# Tuning a minibinder against a NUDIX protein

The target, a NUDIX domain-containing protein from Bacilli: MLSFKDQHSVDVQLSFKKHSFALKPEHVLVVVLNNGNWLMTNHPTRGTEYPGGKVEKGESLEEAAIRETYEETGVVLKDLKWIAEYIVYTEEPFCKAVFTGKVERIEECPVSYETDGLFWLPVEEFGNEKNLSFHMMDEGMEAIRKKVIELEGERNN

The starting minibinder, 90 residues long: SEFIRFALSILFSILKFIYSVLSDSDDGDGGGISDDTKEFFRKIVKIIIKLLPLLQEEIFDVEDEEEKEELKEYYLRVIEKLAKVNRALQ

Folding the sequences together gives this model.
């Protein structure tokens, strides 16, 4: 289990073991590596970030991950894999489930609503992307990226 | 782990007390809890929130799986009560 503070000095705990926390995930985060590029979306004020959002009523975590990715990027995912969960200790603590997966196809992004749509961030340019959301640079997000890179190596074998 | 259970019981009791005070005063007569008292409760809640990661880490390290699950269940009750208290403090 990894314990750290986010950019707002809020305590965060991350685990790569399912069901590590008592609190059930109500949010999803999607971290996908495709042909050497991170799957990102451009938020108009926060910058470039991973797709994600709140799970809707009657929706599974996997359904939410697919839906949020599609809504924010136009990417249709397949072969979803749970890789991590984390708790953010605000006044109302909440848990996020982290998924990876593969790109099945790319459709026209419904970009007019919350984000400016799909952005592919090359792994070699990650530290150099000026529009990258500061939230994507914390210790937990780095650990998640390393895990996805490891899994991508195993899946290609 | 007896220490973890005791700590959780203390936090739950504090939150339960705060919630009972806030709920009894929310009758709409305007003679409820003062803003100073609410602010004092917010400070207590902030301290409790800072303790939650430490207790989660202790629970995570419990070796006996049955005991760990019991502590997680109790920890969840504390989180749920905390959420109710914070909503009442808004």
């Amino acid at each position: 289990m990894l314990s750290f503070k986010d950019q707002h000095s809020v305590d965060v705990q991350l685990s790569f073991k399912k069901h590590s926390f008592a609190l059930k995930p109500e949010h999803v985060l999607v971290v996908v590596l495709n042909n050497g590029n991170w799957l990102m979306t451009n938020h108009p004020t926060r910058g470039t970030e991973y797709p994600g959002g709140k799970v809707e009523k009657g929706e599974s975590l996997e359904e939410a991950a697919i839906r949020e990715t599609y809504e924010e990027t136009g990417v249709v995912l397949k072969d979803l894999k749970w890789i991590a969960e984390y708790i953010v200790y605000t006044e109302e603590p909440f848990c996020k489930a982290v998924f990876t997966g593969k790109v099945e196809r790319i459709e026209e992004c419904p970009v007019s609503y919350e984000t400016d749509g799909l952005f592919w961030l090359p792994v070699e340019e990650f530290g150099n992307e000026k529009n990258l959301s500061f939230h994507m640079m914390d210790e937990g997000m780095e650990a998640i990226r390393k895990k996805v890179i490891e899994l991508e190596g195993e899946r290609n074998n | 782990s007896e220490f973890i259970r005791f700590a959780l019981s203390i936090l739950f009791s504090i939150l339960k007390f705060i919630y009972s005070v806030l709920s009894d005063s929310d009758d709409g007569d305007g003679g409820g809890i003062s803003d100073d008292t609410k602010e004092f409760f917010r400070k207590i809640v902030k301290i409790i929130i800072k303790l939650l990661p430490l207790l989660q880490e202790e629970i995570f390290d419990v070796e006996d799986e049955e005991e760990k699950e019991e502590l997680k269940e109790y920890y969840l009750r504390v989180i749920e009560k905390l959420a109710k208290v914070n909503r009442a403090l808004q």

The target's site combines strand residues, including S3, D11 and Q13, with the N-terminal M1 and two loops. One loop runs from H19 to L23, and the other from Y89 to P93, taking in the acidic pair E91 and E92. The binder's helix 2 lies against the strands and reaches both loops, while helix 3 spans the loops. Every structure and binding outcome here comes from prediction, and none has been measured.

Round 1. The first mutations are I49Y+Q56F, both in helix 2. Binder I49 rests against target Y89, T90 and E91, and binder Q56 against target Q13 and F21. Computed binding goes down sharply, and no reliable binding mode emerges. Two aromatic rings may be too bulky here, though either could be responsible alone.

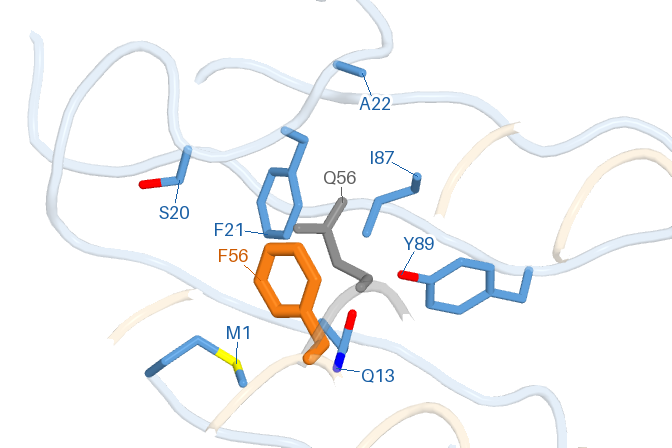
Q56F near target Q13, F21 and Y89, with the old side chain in gray, the new one in orange and target residues in blue. In every panel, a dashed line is a polar contact in that particular model; some don't hold up in repeat predictions, and the text doesn't count them.

Round 2. D24P+A83T changes a binder loop residue with no lasting target contact and a helix 3 alanine that touches target E92. Predicted affinity rises, and the pair enters the running best. T83 keeps that contact, and binder R87 now packs against E92 as well as forming a salt bridge with it. Threonine may fill the space better, or P24, still without steady contacts, may stiffen its loop.

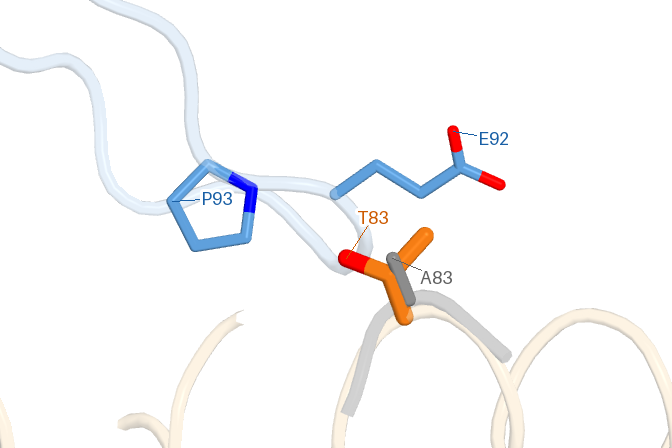
A83T beside target E92 and P93.

Round 3. Q56E+E65M puts a charge on the glutamine beside target Q13 and F21, and removes one from a helix 3 residue that only grazes target K17. The variant ranks far worse, with no dependable placement on the target. Glutamate has nearly the shape of glutamine, so its charge or the loss of the amide could matter, but E65M may also contribute.

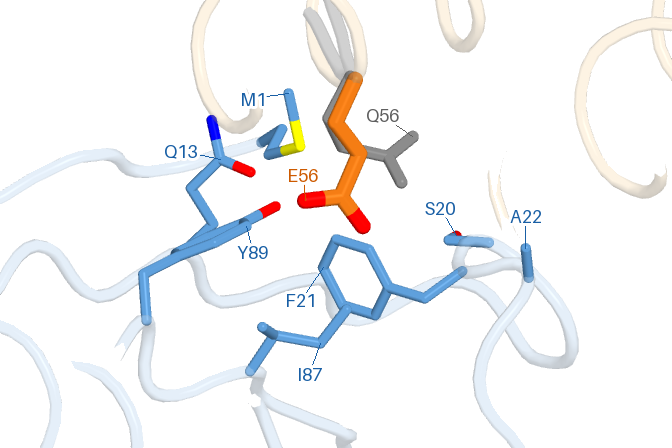
Q56E overlaid on the earlier pose, near target Q13 and F21.

Round 4. Next comes Q56W+K72L. Binder Q56 meets target Q13 and F21, while binder K72 hydrogen-bonds to the backbone of target H19 and leans on A22. The pair is predicted to diminish binding greatly, leaving the complex uncertain. Leucine's side chain cannot make that hydrogen bond, and tryptophan may crowd its neighbors.

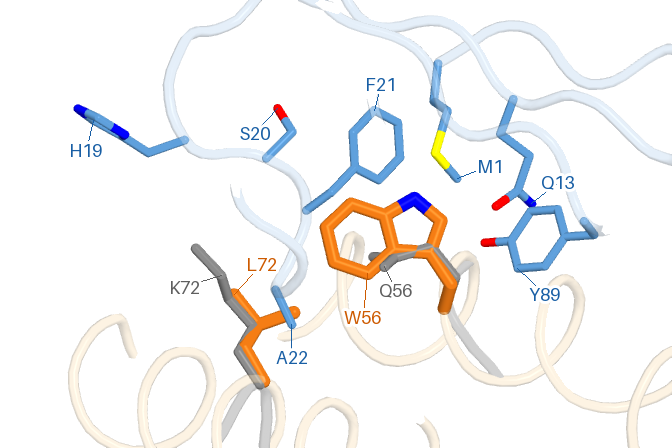
Q56W+K72L overlaid on the earlier pose, near target Q13, H19, F21 and A22.

Round 5. In L52R+E57Q, the outgoing leucine touches target Y89, and the outgoing glutamate touches target M1 and hydrogen-bonds to S3. Predicted affinity falls steeply. The binder docks differently, with R52 hydrogen-bonding to target N131 and the backbone of T45, and Q57 against target K130. The mutations probably weaken the original fit enough for a poor alternative to take over.

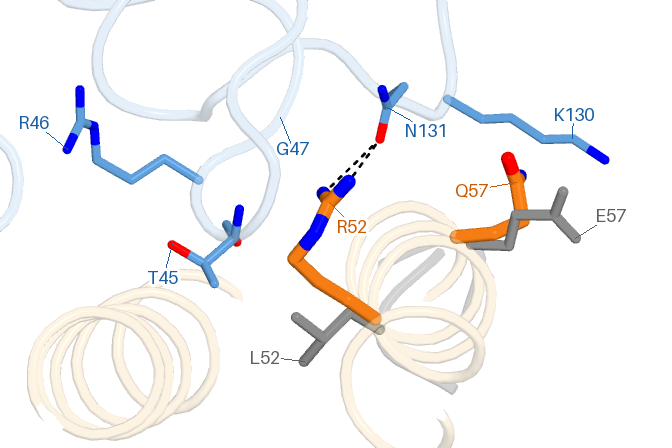
L52R+E57Q with the old binder overlaid on the new pose, near target T45, K130 and N131.

Round 6. S25A+F60N alters a binder loop serine with no stable partner and a helix 2 phenylalanine lying on target M1 and S20. Computed binding stays about level, and the running best is unchanged. N60 still touches M1 and hydrogen-bonds to the backbone of S20. Binder Q56 and E57 gain hydrogen bonds, while binder Y75 loses its bond to target Y89. The exchanges may cancel out, and the ring at 60 seems dispensable.

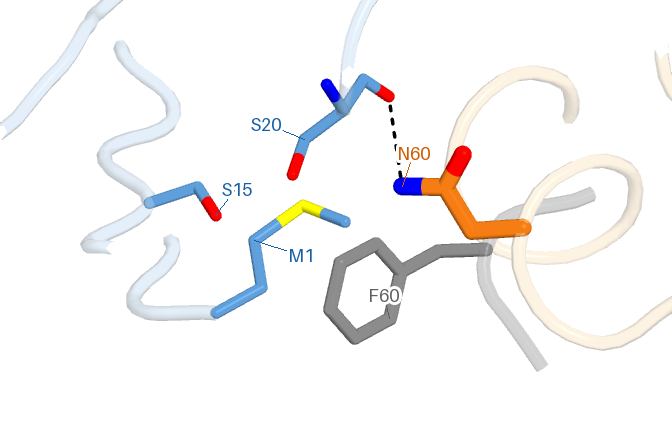
F60N with target M1, S15 and S20.

Round 7. L52I+I79P reshapes the leucine next to target Y89 and replaces the helix 3 isoleucine that bridges target L23 and P93. The design ranks much worse, and its position on the target is unresolved. A mid-helix proline breaks backbone hydrogen bonding and here removes a hydrophobic bridge, making I79P the likelier cause, although L52I is not cleared.

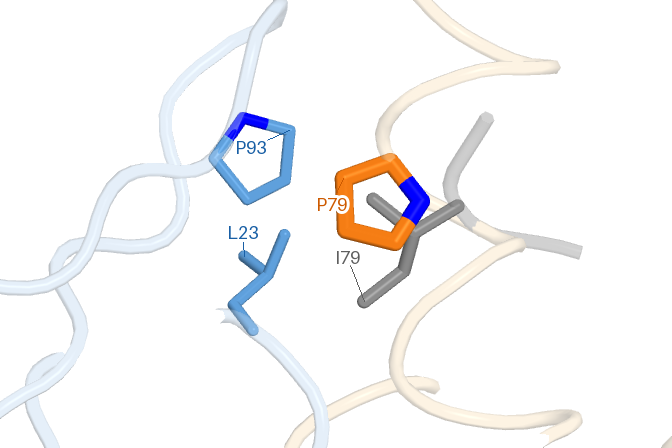
I79P overlaid on the earlier pose, with target L23 and P93.

Round 8. D36E+N86S lengthens a helix 2 residue with no regular target contact and shortens one in helix 3 that packs against target E91 and hydrogen-bonds to its backbone. This is predicted to boost binding, and both mutations carry forward. S86 preserves both interactions, and binder Q90 gains a hydrogen bond to target E92. The smaller serine may let the helix end settle against the loop. E36 remains without steady contacts but could help, since glutamate suits helices better than aspartate.

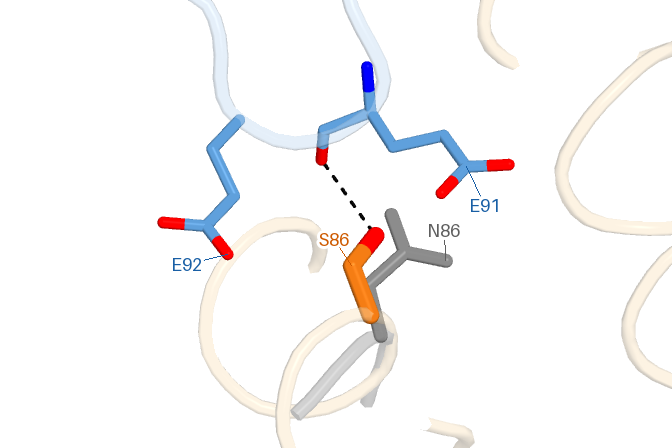
N86S next to target E91 and E92.

Round 9. L52F+E57Q puts a ring in place of the leucine on target Y89 and again neutralizes the glutamate that meets target M1 and S3. Computed binding goes down by a wide margin. F52 still touches Y89 and Q57 still touches M1, but the hydrogen bond to S3 is gone. That small change hardly explains so large a drop. E57Q is shared with round 5, but so is the loss of L52.

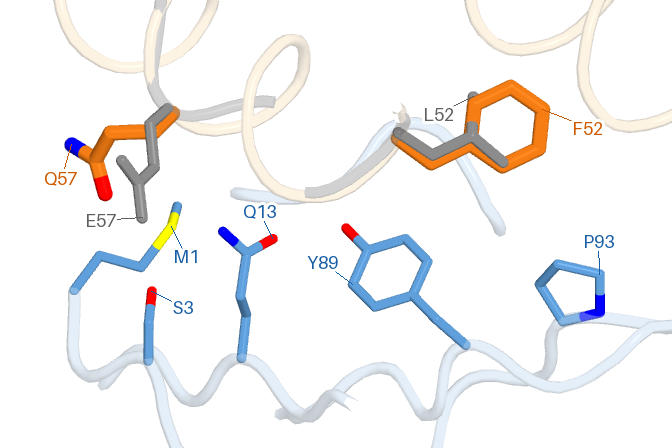
L52F+E57Q among target M1, S3, Q13 and Y89.

Round 10. Y75H+R87F changes two helix 3 residues, a tyrosine hydrogen-bonded to target Y89 and the arginine paired with target E92. Predicted affinity falls a long way, and no trustworthy complex forms. Phenylalanine cannot offer E92 a positive charge, and the shorter histidine may not reach Y89. Either loss could contribute.

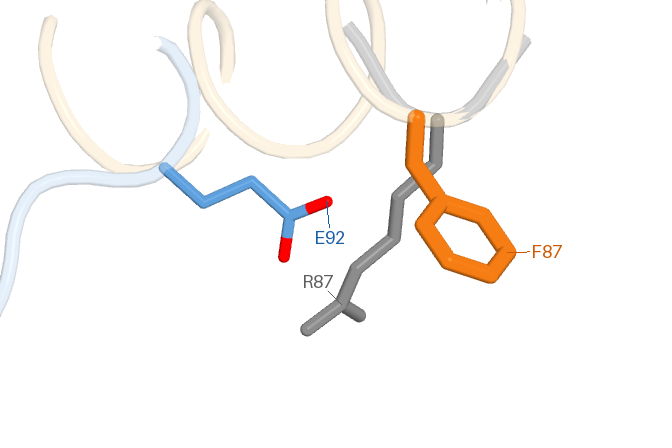
R87F overlaid on the earlier pose, beside target E92.

Round 11. V45R+P53V falls within helix 2. Binder V45 has no consistent target contact, while binder P53 packs on target D11 and Y89 and makes a backbone hydrogen bond to Q13. The variant ranks better and becomes the running best. R45 reaches target E91 and V53 keeps the proline's contacts, though a few others lapse, including binder I49 with E91 and binder L52 with Y89. Arginine plausibly complements the acidic loop, and removing proline may steady the helix. Their shares cannot be separated.

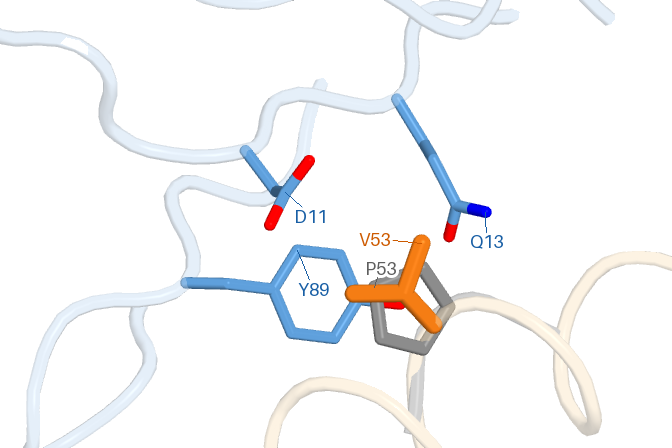
P53V with target D11, Q13 and Y89.

Round 12. L52M+S86P replaces a leucine that now only brushes target Y89 and the serine bonded to the backbone of target E91. Computed binding goes down heavily, with no clear docking arrangement. Proline lacks serine's hydroxyl and probably distorts the end of helix 3, though the methionine's part is unknown.

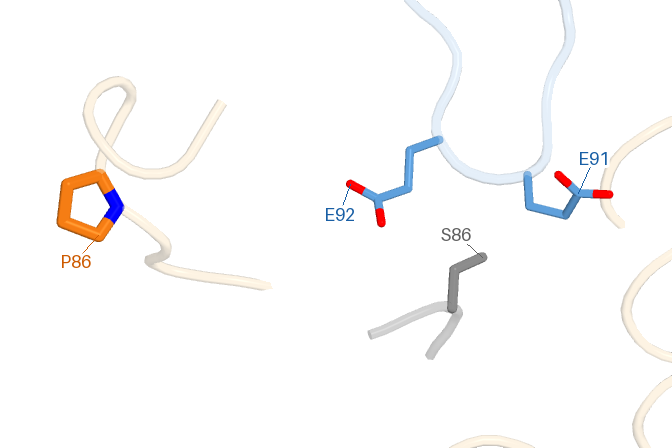
S86P overlaid on the earlier pose, near target E91 and E92.

Round 13. R45K+V53I makes two conservative swaps, at the arginine on target E91 and the valine by target D11, Q13 and Y89. Predicted affinity falls. Yet K45 forms a salt bridge with E91, and I53 adds packing against Q13 while retaining the valine's contacts. The contacts do not explain this result, a reminder that extra interactions need not improve a design.

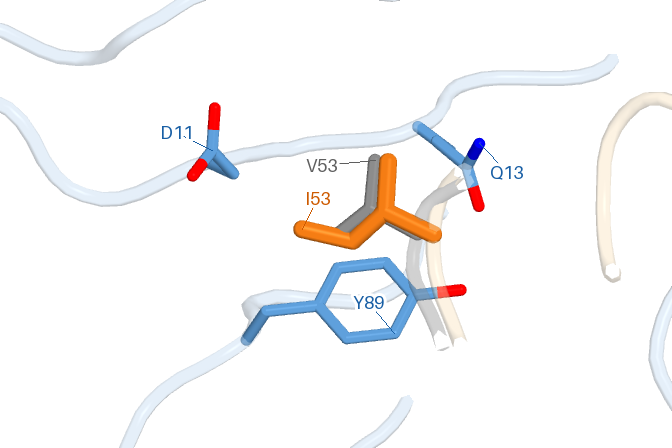
V53I with target D11, Q13 and Y89.

Round 14. V53A+Y75F trims that same valine and removes the hydroxyl from the tyrosine that hydrogen-bonds to target Y89. The variant ranks about the same, so the running best stands. A53 loses target D11 but keeps Y89 and the backbone bond to Q13. F75 packs against Y89, and binder I79 loses touch with target L23. Ring packing may substitute for the hydrogen bond, and position 53 appears not to need much bulk.

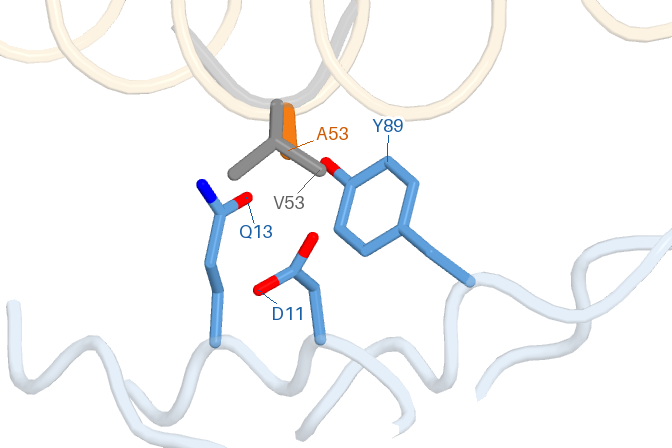
V53A with target D11, Q13 and Y89.

Round 15. R45Q+Q56K takes the positive charge from the residue on target E91 and puts one on the residue facing target Q13 and F21. The pair is predicted to diminish binding severely, and no credible pose remains. Variants with F, E, W or K at binder position 56 all fare this way, suggesting that the spot needs glutamine's combination of modest size and neutral polarity. Each carries a second mutation, however, so this remains an inference.

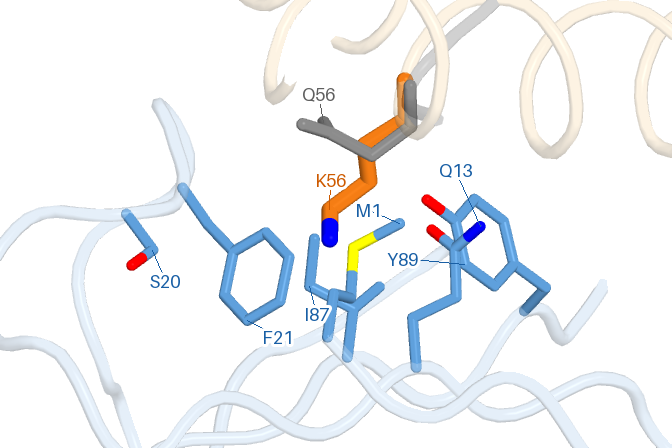
Q56K overlaid on the earlier pose, near target Q13, S20 and F21.

The best design overall is the one from round 11, carrying D24P+D36E+V45R+P53V+A83T+N86S. It ranks far better than the start and has a confidently predicted interface.

Its sequence: SEFIRFALSILFSILKFIYSVLSPSDDGDGGGISDETKEFFRKIRKIIIKLLVLLQEEIFDVEDEEEKEELKEYYLRVIEKLTKVSRALQ

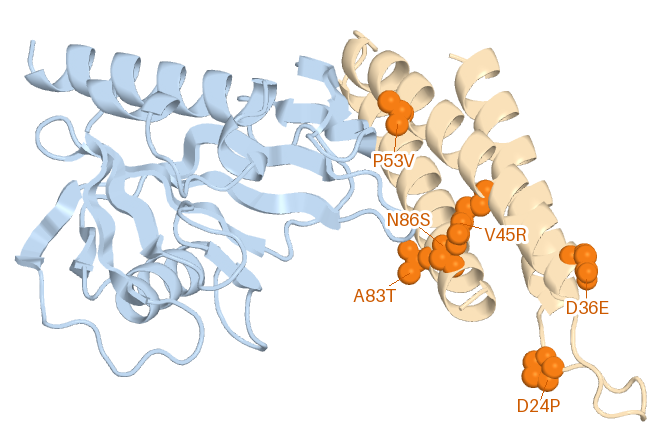
The whole final complex, with the target in pale blue, the binder in pale orange and side chains that differ from the start as orange spheres.

What does this target want? At its acidic E91 and E92, the predictions favor a binder with arginines at 45 and 87 and small polar residues, threonine and serine, at 83 and 86. Binder I49, L76, I79 and L82 supply hydrophobic packing across target Y89, A22, L23 and P93, and binder K72 reaches the backbone of target H19. Toward the target's strands, the favored binder residues are valine or alanine at 53, glutamine at 56 and glutamate at 57, which bonds to target S3. Binder position 75 appears to accept tyrosine or phenylalanine against target Y89, and position 60 tolerates asparagine.

Because the mutations come in pairs, the cautions are provisional. The predictions argue against prolines at binder positions 79 and 86, against aromatic or charged replacements for Q56, and against giving up E57, K72 or R87. They also favor keeping binder L52, since every variant that replaces it ranks far worse, despite its light contact with the target.